The target is a Pseudomonas surface-adhesin protein E-like domain-containing protein.

Target sequence: MTATRTPIIVCAAALPVTAMGADTPKSAQDFQDSDTWHEVFKGANDQTVSTKGAVRTDAGRYEVWFKIESPLPHICHGNAFARSPADSVICESEKRSKAESSVSYYEINCARGTSRITQSIDYNFEGEVITQSDNESAKWTRPFPDSIGEGLNRLFCKQGN

Starting nanobody, numbered sequentially along its chain: QVQLVESGGGLVQAGGSLRLSCAASGSISDFFLIGWYRQAPGKQREVVATSTDDGKTYYADSVKGRFTISRDNDKNTVDLQMNNLKPEDTADYYCRAFKINRRPRILSYWGQGTQVTVSS

Backbone model:
Amino acid sequence: MTATRTPIIVCAAALPVTAMGADTPKSAQDFQDSDTWHEVFKGANDQTVSTKGAVRTDAGRYEVWFKIESPLPHICHGNAFARSPADSVICESEKRSKAESSVSYYEINCARGTSRITQSIDYNFEGEVITQSDNESAKWTRPFPDSIGEGLNRLFCKQGN
Amino acid sequence: QVQLVESGGGLVQAGGSLRLSCAASGSISDFFLIGWYRQAPGKQREVVATSTDDGKTYYADSVKGRFTISRDNDKNTVDLQMNNLKPEDTADYYCRAFKINRRPRILSYWGQGTQVTVSS
């Protein structure tokens, strides 16, 4: 029996930011029309946050894809099997149950200081999709302090609308 | 709508090689995630290898070092090179792709599958 994957729904925008990314854009033109991912933040535990395809939909309104990438689980570092067969089993379980990448569509309302996620997809360290959501009616909320969401709102809403 | 068509399956001796191709009706550059899955008789479908739009590739541990996924922009295919095949690789192989449509939604598509049989 293969290990059963239990989907874990995590609000990616609530995750903490620990540093600005090396290539953080400073203008609206740096965000618009990008077909590639641009790293904008560093997260805890060597996570990175990148954005793609940002668009201004109205004055003070922005939409963007953001991606959180996570490093391999700590139990998987080195040669887990040589260390212990049990460590190898745990590593393989975590590679399937945890997201290597979480991709979300983020909508921003600068006038209200609110944002929401309407599309998300997570895939694990074997490239298997483990969670997907589509909620056009997602609730608008204010981002938590020091979160990815606050960082994204500040990044776009300081562009002069 | 996107159509995915697999080819390249067949019967092969253990230790042999096969190359599977997934042809897409739209540009493969539009897929942020595309990959190969397999289902052996009586088993659950499992991921084999995937490729992302930022150039990363992922492999199930059971195929690492033996299988290689690649995007071929000239042929507009996503290919799976399978080397050192084993009887346990016997399965139906399916292509699956994920795409963003114009109303930002994430859509997924499956191919119809191609059979791989590895004899001992």

Every structure and binding effect described here comes from a prediction model, not a laboratory test.

## Variant 1: L33Y, T50R, D54P, Y58D

This variant is predicted to bind far less avidly than the starting design, our first incumbent. Originally, binder D54 forms a salt bridge with target K67, while binder Y58 hydrogen-bonds to target E100 and rests against Y123, E126 and G127. Aspartate at 58 may be repelled by that acidic patch, but no reliable pose emerges to check.

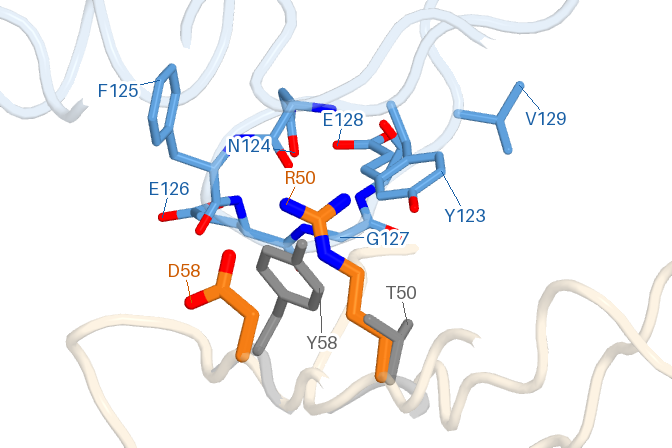
Y58D and T50R overlaid on the earlier pose, with old side chains gray, new ones orange and target residues Y123 through V129 blue. Only one of the repeated predictions is pictured each time, with dashes for its possible hydrogen bonds; the text follows the consensus of the predictions, so the two can differ.

## Variant 2: D53S, Y59E, P104L, I106L

Set against the incumbent, this is a much weaker predicted binder, with no dependable pose. Serine lacks the charge that pairs binder D53 with target K52, and I106L reshapes a side chain lying against target W65 and I121. Either could matter, but neither is tested alone.

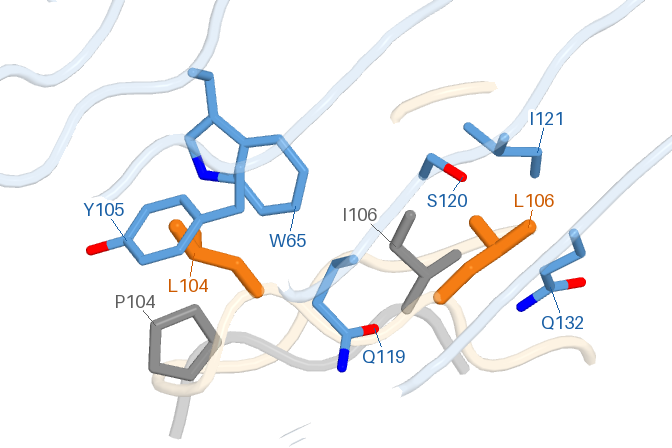
I106L and P104L on the earlier pose, near target W65, Y105 and I121.

## Variant 3: L33S, Y59F, I100K, R103N

Under these mutations, predicted binding is far worse. In the incumbent, binder L33 and I100 meet target Y123 and W65, respectively. Polar replacements probably suit those aromatic rings poorly, though the model cannot place this variant with confidence.

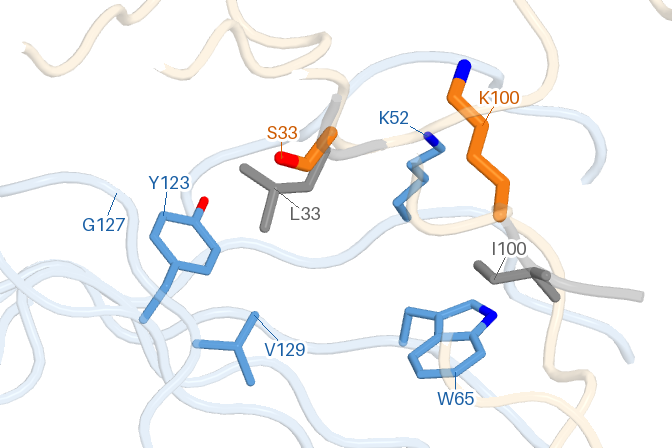
I100K and L33S on the earlier pose, near target W65 and Y123.

## Variant 4: S108L

The S108L variant is expected to bind about as well as the incumbent, which stays. Neither serine nor leucine here keeps steady contact with the target, which may explain the tolerance.

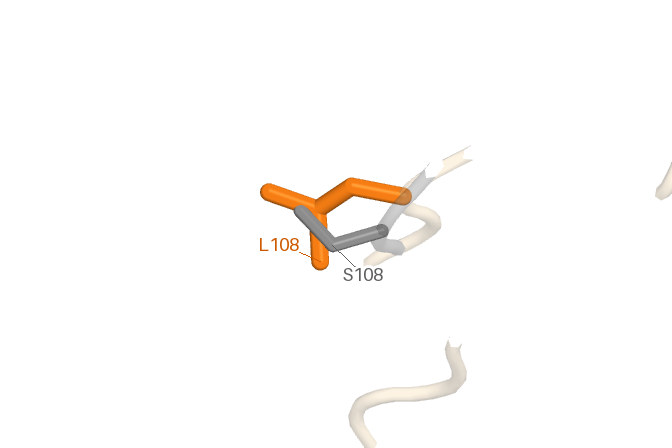
S108L, with no target residue close enough to draw.

## Variant 5: F32Y, Y59W, P104L, I106V

Compared with the incumbent, this variant is modelled as a far weaker binder. It replaces binder P104, which rests on target Y105, and shortens binder I106 beside target W65 and I121. The CDR3 loop may fit less snugly, but the pose is too uncertain to tell.

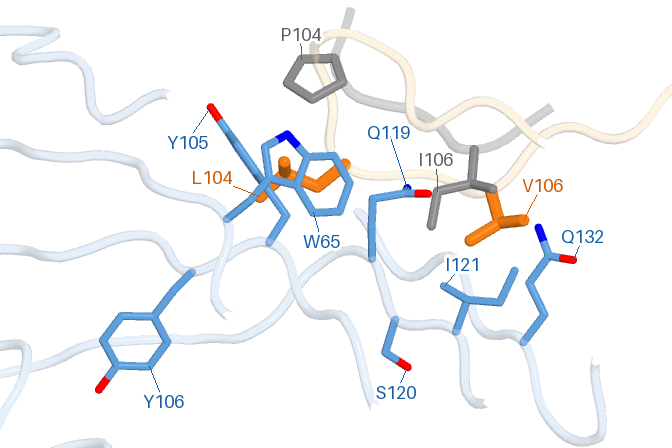
I106V and P104L on the earlier pose, beside target W65, Y105 and I121.

## Variant 6: F32L

Under F32L, predicted binding is better, making this the new incumbent. Phenylalanine leans on target I121, whereas the smaller leucine meets target V103. Binder P104 also gains a backbone hydrogen bond to target Q119, while binder R105 loses its salt bridges to target D134 and E136. A better hydrophobic fit plausibly outweighs those losses.

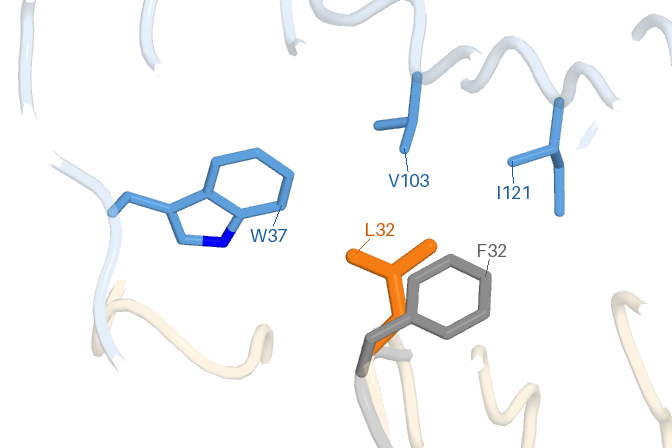
F32L with target W37, V103 and I121.

## Variant 7: I100P, L107K

This pair is predicted to bind less avidly than the F32L incumbent. Proline at 100 still touches target W65, and position 107 has no steady contact either way. Nearby contacts rearrange, with binder R102 replacing P104 against target Y105, so the cost may come from a reshaped CDR3.

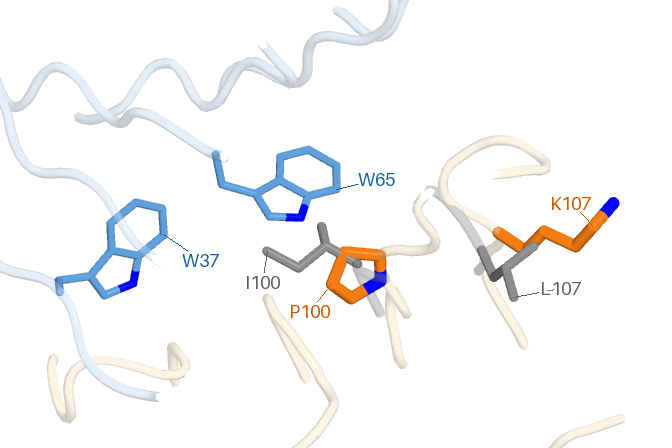
I100P and L107K with target W37 and W65.

## Variant 8: L32I, K56Y

Set against the incumbent, this is a much weaker binder in the model, without a trustworthy pose. Tyrosine cannot reproduce the salt bridges from binder K56 to target E69 and E100. That is a plausible cause, although isoleucine at 32 could also fit poorly against target V103.

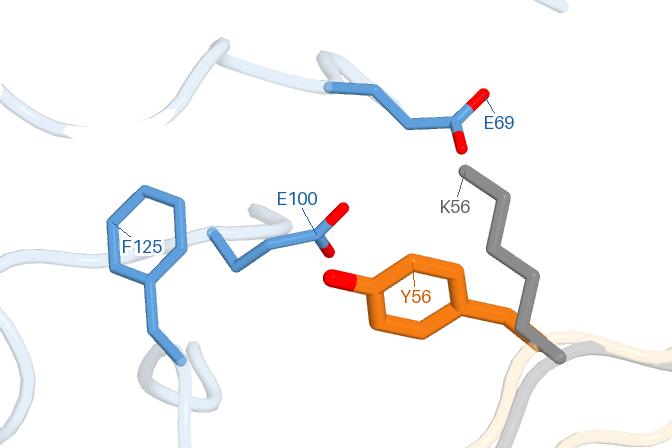
K56Y on the earlier pose, near target E69, E100 and F125.

## Variant 9: T50V, Y58H, Y59K, R105L

With these mutations, computed binding is worse. Valine loses the hydrogen bond from binder T50 to the backbone of target G127. Histidine at 58 keeps the hydrogen bond to target E100 but no longer reaches Y123. Together, these changes may loosen CDR2's grip.

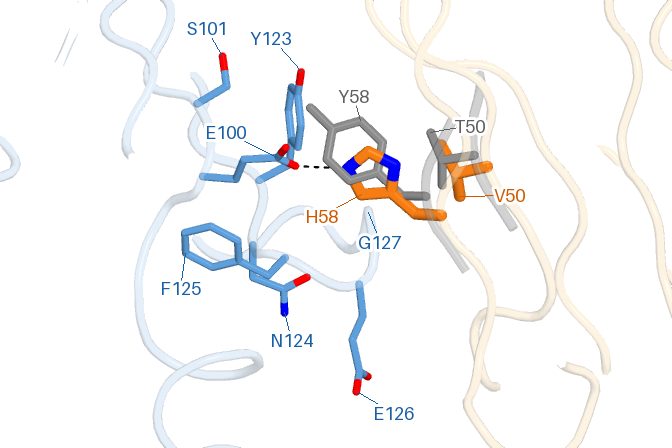
Y58H and T50V with target E100, Y123, E126 and G127.

## Variant 10: F98P, K99Q, I100L, N101L

This variant is expected to bind far less avidly than the incumbent. Binder F98 spans target I121 and V129, but proline reaches only I121. The pose shifts and binder T50 and Y58 lose contacts too, suggesting that CDR3 changes can disturb CDR2's placement.

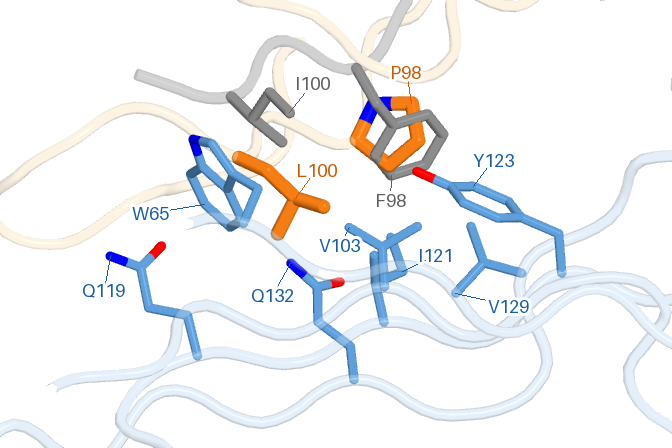
F98P and I100L with target W65, I121 and V129.

## Variant 11: D30N, F31M

Compared with the incumbent, this is a stronger predicted binder, and both mutations join F32L going forward. Neither CDR1 position steadily touches the target before or after, so the contacts do not explain the gain.

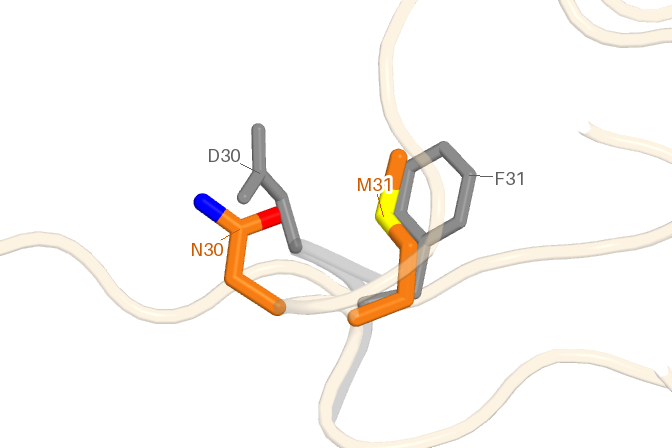
D30N and F31M, with no target residue near enough to show.

## Variant 12: T52V, N101R, R102L, R105V

Under these mutations, modelled binding is far worse than the new incumbent's. Backbone hydrogen bonds from binder N101 to target W65 and from binder R102 to target Y105 disappear as the pose moves. Valine at 105 finds target E63 and Y105, apparently without compensating.

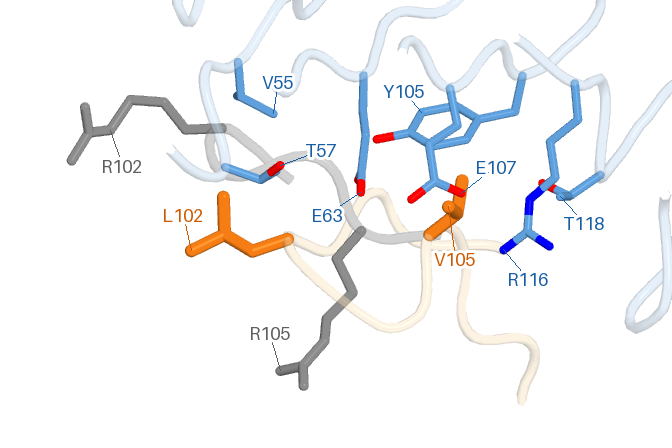
R102L and R105V near target V55, E63 and Y105, with the old binder laid onto the new pose.

## Variant 13: D54K, I100F

This pair is predicted to bind much less avidly than the incumbent, and its placement is unreliable. D54K turns the acidic partner of target K67 into a like charge, while I100F adds bulk beside target W37 and W65. Repulsion, crowding or both could be responsible.

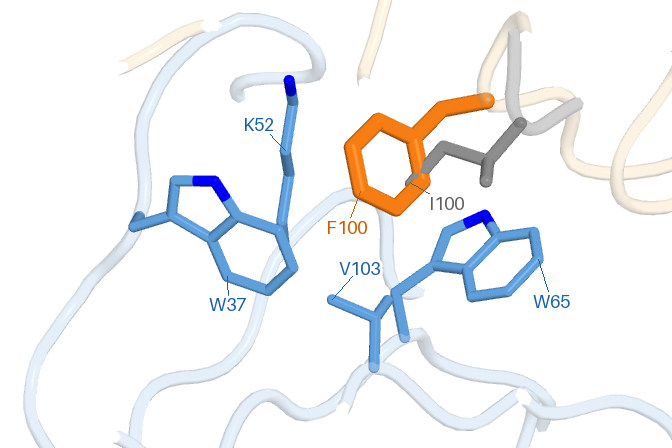
I100F with target W37, K52, W65 and V103.

## Variant 14: F98Y

Set against the incumbent, F98Y is an equivalent predicted binder and is not adopted. Tyrosine covers target I121 and V129 as phenylalanine does, suggesting that the ring matters and the added hydroxyl is tolerated.

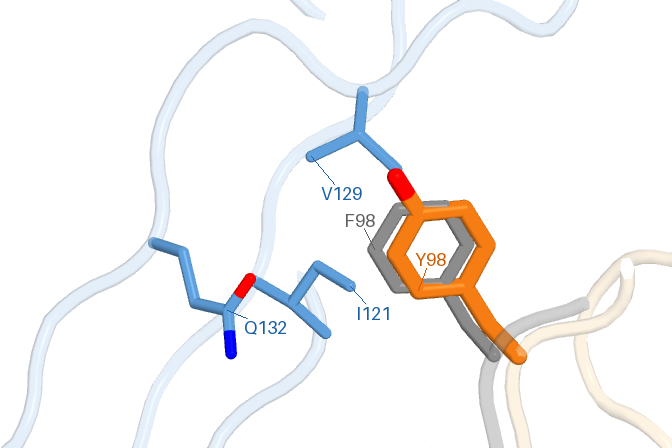
F98Y with target I121, V129 and Q132.

## Variant 15: T52D

Under T52D, computed binding is essentially unaffected, so the incumbent stays. Aspartate keeps threonine's contact with target Y123 and adds a hydrogen bond to it, but sits near the negative charge of target E100. These effects may cancel.

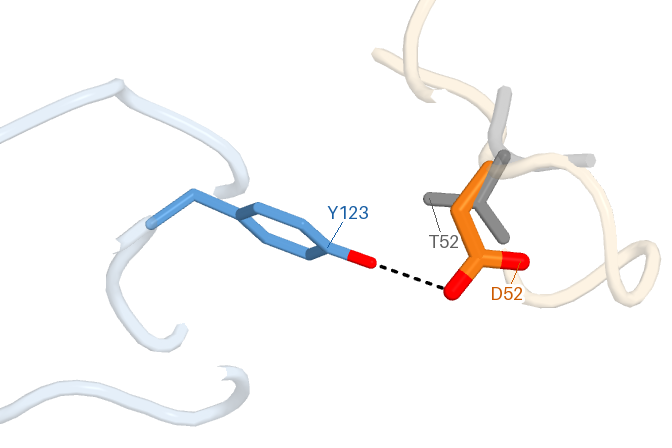
T52D beside target Y123.

## Variant 16: D53A, K56S, N101Y, R102N

This variant is expected to bind far less avidly than the incumbent. It removes the charges that link binder D53 to target K52 and binder K56 to target E69 and E100. That probably hurts, but with CDR3 also changed and no credible pose, the cause remains open.

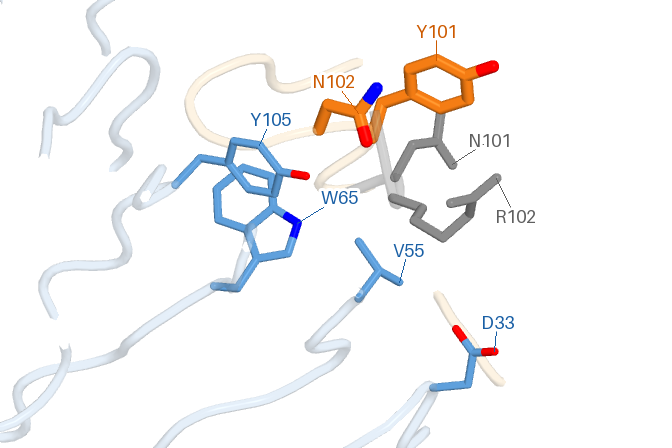
R102N and N101Y on the earlier pose, near target V55, W65 and Y105.

## Variant 17: L33D, Y59I

Compared with the incumbent, this is a far weaker predicted binder. Aspartate at 33 keeps leucine's contact with target Y123 and adds a hydrogen bond, while position 59 loses its glancing contact with target E126. Binder T50 and T52 come away from target G127 and Y123, hinting that a charge at 33 may disrupt local packing.

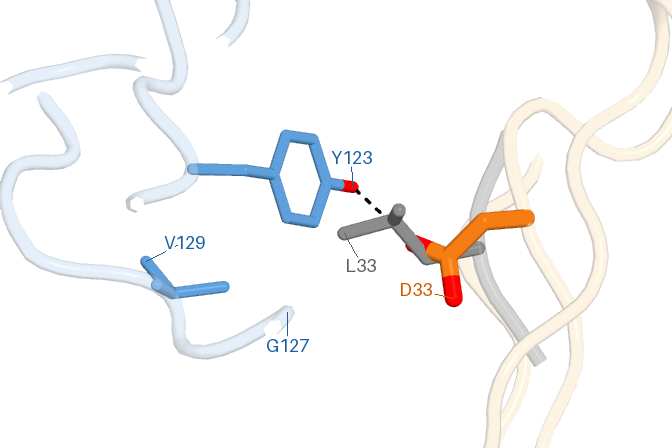
L33D with target Y123, G127 and V129.

## Variant 18: I34A, T52D, F98Y, K99L

With these mutations, predicted binding is better, and all four are kept. Binder D52 hydrogen-bonds to target Y123 and binder Y98 covers target I121 and V129, as when each is tried alone to little effect. Positions 34 and 99 have no steady target contact before or after.

Elsewhere, binder L33 gains contact with target G127 and binder D54 with target W37, while binder Y58 loses its hydrogen bond to target E100. The combination may subtly reseat the loops, but no single mutation can take the credit.

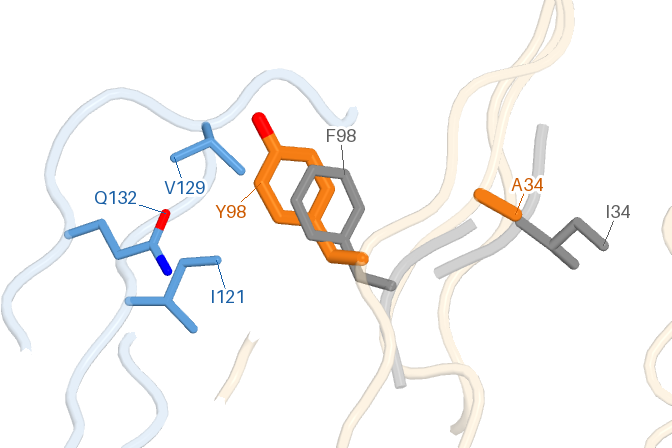
F98Y and I34A with target I121, V129 and Q132.

## What this target wants

Variant 18 is the overall best, with a confident pose and far better predicted binding than the start. It carries D30N, F31M, F32L, I34A, T52D, F98Y and K99L.

Final sequence: QVQLVESGGGLVQAGGSLRLSCAASGSISNMLLAGWYRQAPGKQREVVATSDDDGKTYYADSVKGRFTISRDNDKNTVDLQMNNLKPEDTADYYCRAYLINRRPRILSYWGQGTQVTVSS

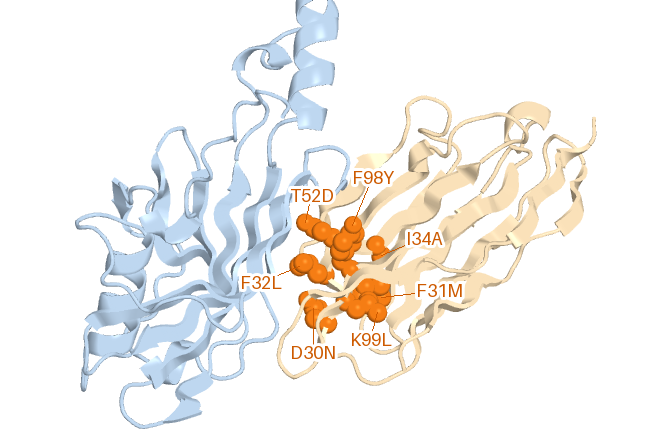
The final complex, with the target pale blue, the binder pale orange and mutated side chains as orange spheres.

The predictions favor hydrophobic side chains across the target's strands: binder L32 on target V103, binder L33 on target Y123, and binder I100, P104 and I106 around target W65, Y105 and I121. Leucine beats phenylalanine at 32, while either phenylalanine or tyrosine serves at 98.

They also favor keeping CDR2's complementary charges, with binder D53 and D54 facing target K52 and K67, and binder K56 facing target E69 and E100. Binder T50 and Y58 supply a hydrogen-bonding group and an aromatic ring against the target's E126–G127 loop, and binder position 52 accepts threonine or aspartate.

The modelled results argue against removing or reversing those charges, making binder position 33 polar, or putting proline at binder positions 98 or 100, though each warning rests on combined mutations. Positions outside the interface deserve attention too, since changing binder residues 30 and 31 together improves predicted binding without any new contact.